Antibody Fv variants against an Asgard molybdopterin dinucleotide-binding domain-containing protein

Target, a molybdopterin dinucleotide-binding domain-containing protein from the Asgard group: MNDEGVNVVLTSGRTLKQGRGMELGKLNQEYIDAVAICEIDKSTFSALGVEEGDPVRIETTYGSVVVRSALDRRAEPGVAFIPCGPYANVILDSDTSESGMPGFKTMDAKILPAKGESILSTEELLKIMTEGS

Starting Fv, with VH and VL each numbered sequentially: VH: EVQLVQSGAEVKKPGASVKVSCKASGYNFLRSILHWVRQAPGQGLEWIGYINPLNGSTTYRRKFQGRVTMTADTSTSTVYMELSSLRSEDTAVYYCARPDHKGSGTGIFAYWGQGTLVTVSS VL: DVQVTQSPSSLSASVGDRVTITCRSSQSLINSQGKNTLSWYLHKPGKAPQLLIYEASNRASGVPDRFSGSGSGTDFTLTISSLQPEDFATYYCQQMSVLTSTFGQGTKVEIK

All structures and effects reported here come from computational prediction, not measurement.

The first mutant is VL N31S/Q33N, in CDR-L1, where N31 grazes target D108 and Q33 grazes target T106 and M107. It is predicted to bind worse than the starting design, which remains the baseline. No reliable pose emerges, and such light original contacts do not explain the loss.

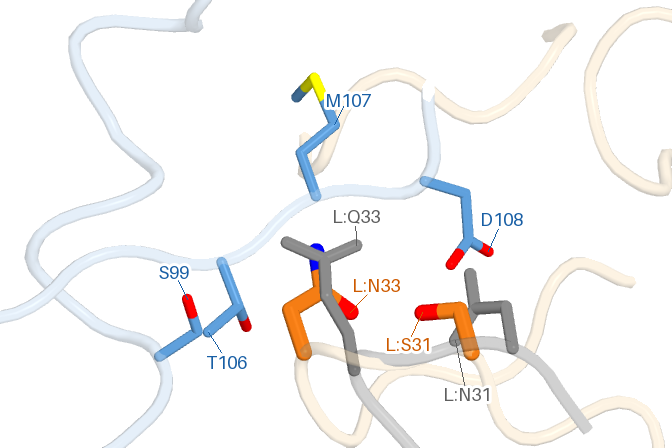
VL N31S/Q33N near target S99, T106, M107 and D108, with old side chains gray, new ones orange and target residues blue. Throughout, dashed lines are the polar contacts of just the one model drawn; the discussion ignores those that don't recur across predictions.

VH G103W with VL V98E changes a CDR-H3 glycine that brushes target Y62 and a CDR-L3 valine lying against target N7, D108 and A109. On evaluation, the pair greatly hurts predicted binding and is dropped. The complex cannot be modelled confidently. Glutamate may be repelled by target D108, or tryptophan may be too bulky.

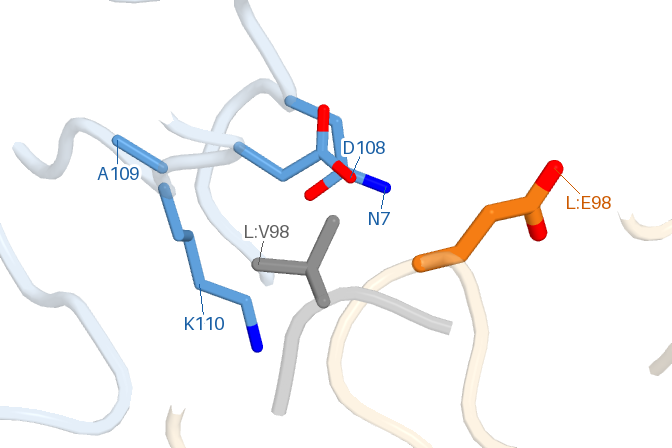
VL V98E overlaid on the baseline pose, near target N7, D108, A109 and K110.

In VH H101R with VL S32R, the original histidine contacts target Y62, while the serine touches target V9 and hydrogen-bonds to D108. Following these mutations, the target is expected to be bound far more weakly, so the baseline stands. The pose is uncertain, but arginine may fit poorly where the small serine bonded at close range.

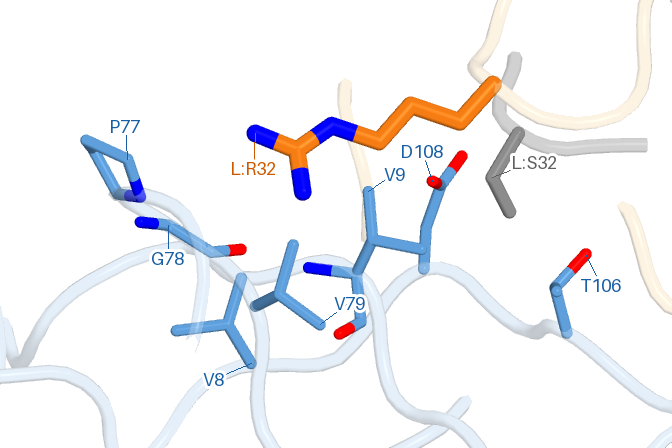
VL S32R overlaid on the baseline pose, near target V9, T106 and D108.

VH I33Y/N52F replaces a CDR-H1 isoleucine with no steady contact and a CDR-H2 asparagine that just reaches target G63 and S64. This mutant is predicted to bind far better and becomes the baseline. VH Y33 hydrogen-bonds to the backbone of target T60 and G63 and rests on T61 and G63, while VH F52 covers target G63, S64 and V90. The VH G105 backbone also bonds to target T61. Glycine leaves the target strand exposed, which probably suits flat rings.

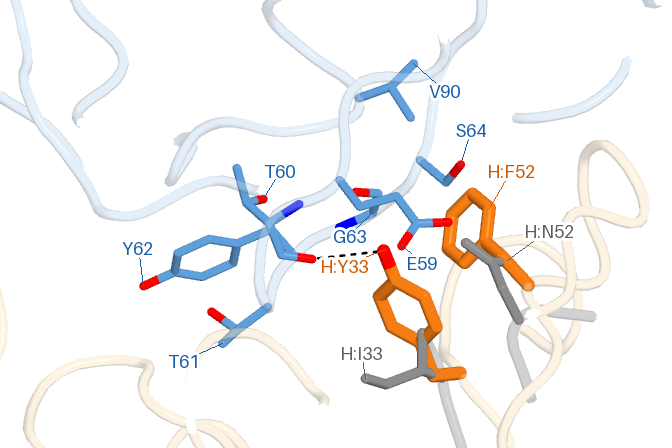
VH I33Y/N52F beside target E59 through S64 and V90.

VH Y33R/S57Y exchanges that tyrosine and a CDR-H2 serine that touches target R57 and bonds to S64. The pair neither helps nor hurts computed binding and is not kept. VH R33 retains the bond to target T60 and forms a salt bridge with E59, and VH Y57 lies against target R57 and E59. These gains may be offset as VL L99 leaves target T60 and T61.

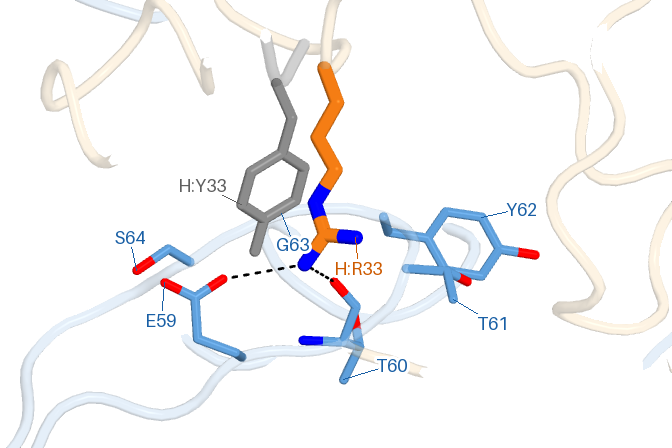
VH Y33R beside target E59 through S64.

VH P99L alters a CDR-H3 proline with no consistent target contact. With this mutation, the target is expected to be bound better, and it is carried forward. Leucine reaches target T61, plausibly adding nonpolar packing that outweighs a lost contact between VL V98 and target K110.

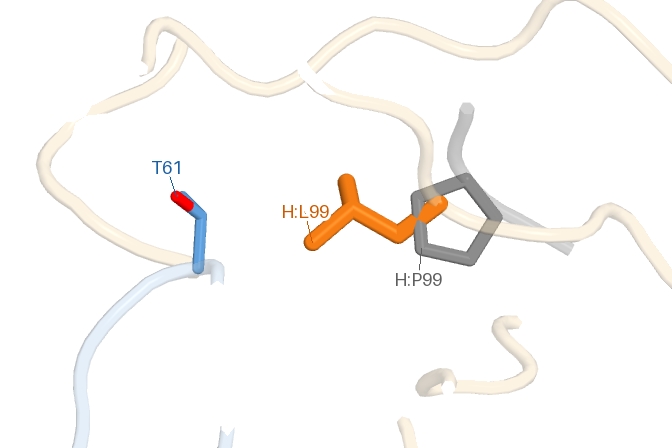
VH P99L beside target T61.

VH H101Y is paired with VL S32H. VH H101 now rests on target T61 and Y62 and bonds to the T61 backbone, while VL S32 still engages target V9 and D108. The mutant is predicted to bind about the same and is set aside. Tyrosine keeps the packing but loses the bond, whereas VL H32 bonds to target T106 and D108 and touches M107, so the effects may cancel.

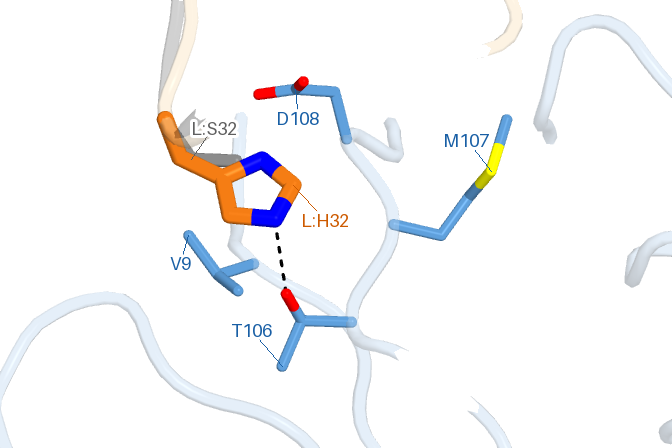
VL S32H beside target V9, T106, M107 and D108.

VL N31S/S97Y changes the asparagine skimming target D108 and a CDR-L3 serine hydrogen-bonded to target N7. Evaluation shows little effect on predicted binding, leaving the baseline unchanged. VL S31 still skims target D108, and VL Y97 trades the bond for packing against target N7. This tolerance suggests that VL Q33N contributed to the earlier loss, although the backgrounds differ.

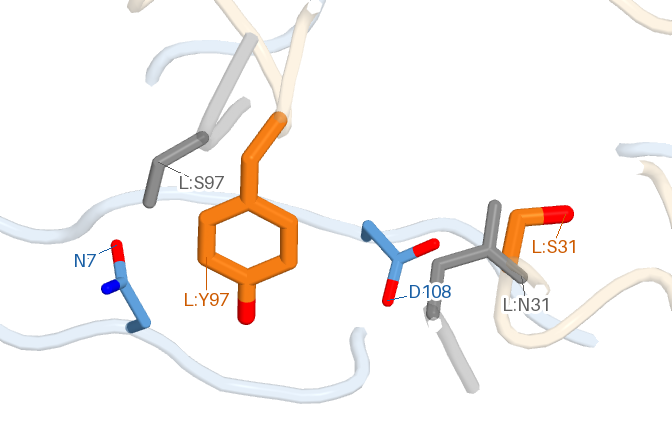
VL N31S/S97Y beside target N7 and D108.

VH L30Y with VL N31L replaces a CDR-H1 leucine on target helix residues I128 and G132, along with the same asparagine. The target is expected to be bound about as well as by the baseline, which is retained. VH Y30 keeps only target I128, and VL L31 sits closer against target D108. Both positions appear to have some latitude.

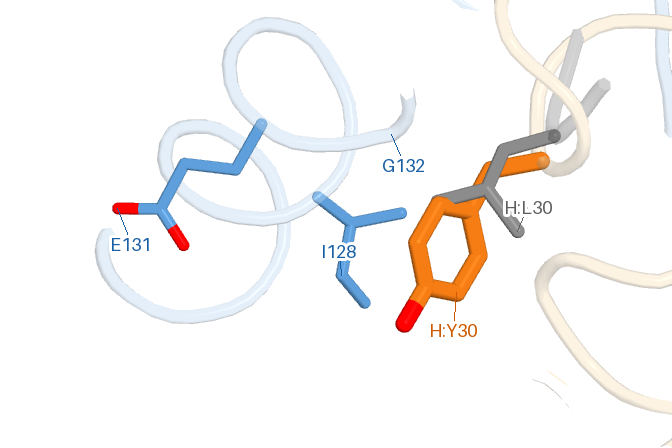
VH L30Y beside target I128, E131 and G132.

VH Y33F/I108Y removes the hydroxyl bonded to the backbone of target T60 and G63 and enlarges a CDR-H3 residue without steady target contact. This mutant is predicted to bind better and becomes the baseline. VH F33 lies on target G63 and S64, while VH Y108 still makes no steady contact. Hydrogen bonds appear from VH R31, VH T59 and VL N31 to target N89, R57 and D108, respectively, as others from VH N55 and G105 disappear. The hydroxyl seems dispensable, but the gain may be indirect and cannot be assigned to either mutation.

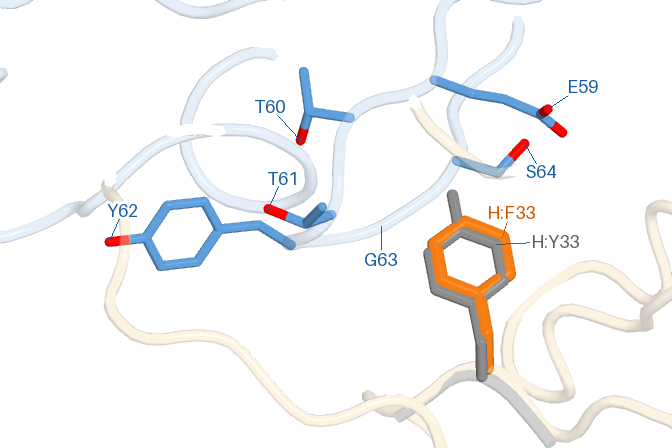
VH Y33F beside target E59 through S64.

VH L30M/G107L changes the leucine on target I128 and a CDR-H3 glycine in marginal contact with target T61. Together they hurt computed binding and are discarded. Methionine only brushes the helix. VH L107 meets target T61, but VH L99 loses its packing there and VH H101 its hydrogen bond, suggesting that the added side chain displaces its neighbors.

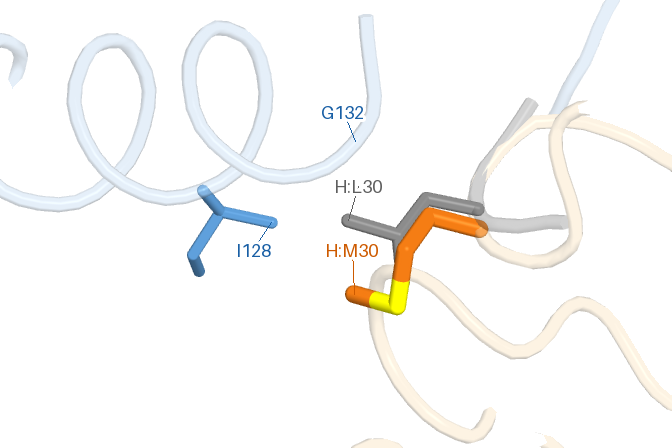
VH L30M beside target I128 and G132.

VH F33N/G103W replaces the ring on target G63 and S64 and the glycine grazing target Y62 and M107. After these mutations, the target is expected to be bound less well, and neither is kept. VH N33 scarcely reaches target T61, while VH W103 touches target K105 and bonds through its backbone to Y62. VH F52 loses target V90, and VH Y50 its bond to target K110. The new contacts apparently fail to repay the disturbed aromatic packing.

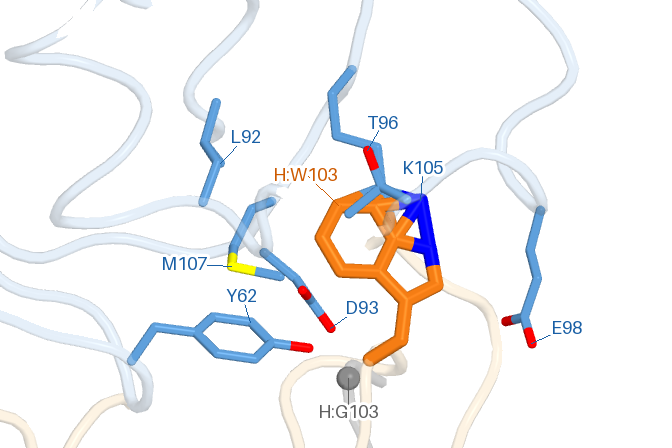
VH G103W near target Y62, K105 and M107.

VH F52L/G107L combines leucine in place of the ring covering target G63, S64 and V90 with leucine at the glycine near target T61. The mutant is predicted to bind worse, so the baseline holds. VH L107 again meets target T61, but VH L52 falls short of target V90 and VH L30 leaves target I128. Either shorter reach at VH 52 or crowding at VH 107 could be responsible.

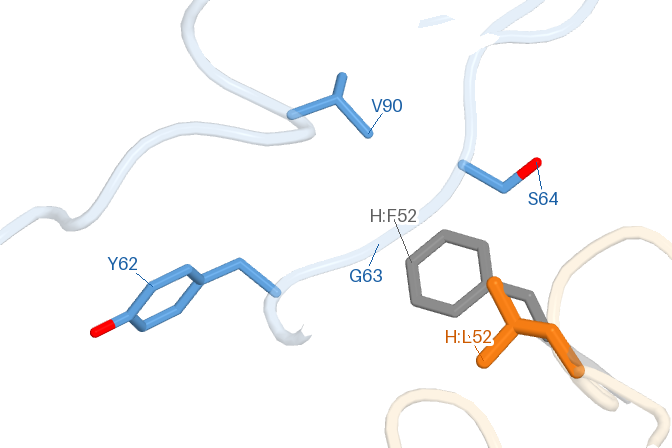
VH F52L beside target Y62, G63, S64 and V90.

VH Y50E changes a CDR-H2 tyrosine that lies against target E59 and hydrogen-bonds to both E59 and K110. Evaluated alone, it severely hurts predicted binding and is rejected. No dependable pose results. Glutamate probably forfeits the ring's packing and reach while bringing a like charge toward target E59.

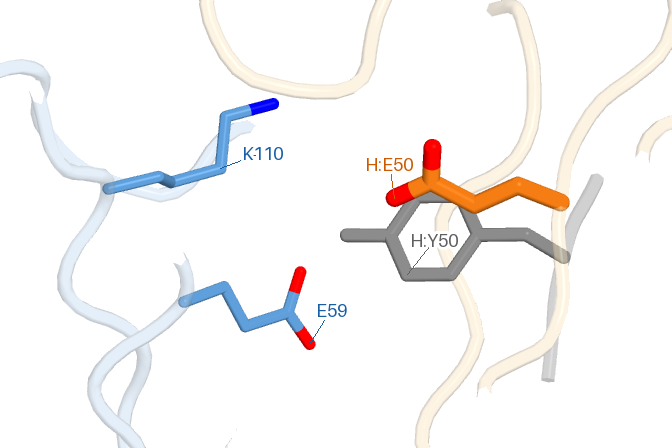
VH Y50E near target E59 and K110.

VH Y50R/F52N replaces that same tyrosine and the phenylalanine over target G63, S64 and V90. Following these mutations, the target is expected to be bound far worse than by the baseline, which stays. The pose shifts, with VH R50 forming a salt bridge to target E59 and VH N52 only grazing target S64. Charge pairing seems unable to make up for losing both rings.

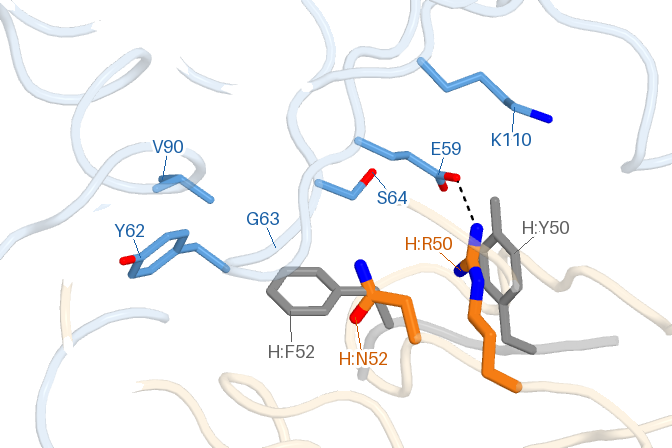
VH Y50R/F52N near target E59, G63, S64, V90 and K110.

The best design overall carries VH I33F/N52F/P99L/I108Y with an unchanged VL, and is predicted to bind far better than the start, in a confidently modelled pose. Its sequence is: VH: EVQLVQSGAEVKKPGASVKVSCKASGYNFLRSFLHWVRQAPGQGLEWIGYIFPLNGSTTYRRKFQGRVTMTADTSTSTVYMELSSLRSEDTAVYYCARLDHKGSGTGYFAYWGQGTLVTVSS VL: DVQVTQSPSSLSASVGDRVTITCRSSQSLINSQGKNTLSWYLHKPGKAPQLLIYEASNRASGVPDRFSGSGSGTDFTLTISSLQPEDFATYYCQQMSVLTSTFGQGTKVEIK

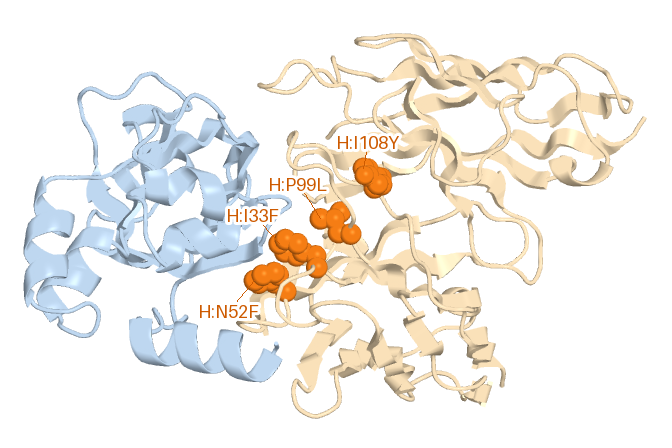
The final complex, with the target pale blue, the Fv pale orange and side chains differing from the start as orange spheres.

The predictions favor a binder that covers target E59 through S64 with aromatic and nonpolar side chains. Phenylalanines at VH 33 and 52 lie over target G63 and S64, the latter reaching V90, although tyrosine, or arginine alongside VH S57Y, is also accommodated at VH 33. Tyrosine at VH 50 bridges target E59 and K110, leucine at VH 99 meets target T61, and a ring at VH 101 rests on target T61 and Y62. Around this center, the models favor a hydrophobic VH 30 on target I128, a hydrogen-bonding serine or histidine at VL 32 for target D108, and valine at VL 98.

The clearest thing to avoid is glutamate at VH 50. On the evidence of paired mutations only, the predictions also disfavor asparagine at VH 33 or VL 33, loss of the ring at VH 52, bulk replacing VH G103 or G107, glutamate at VL 98, and arginines at VH 101 and VL 32.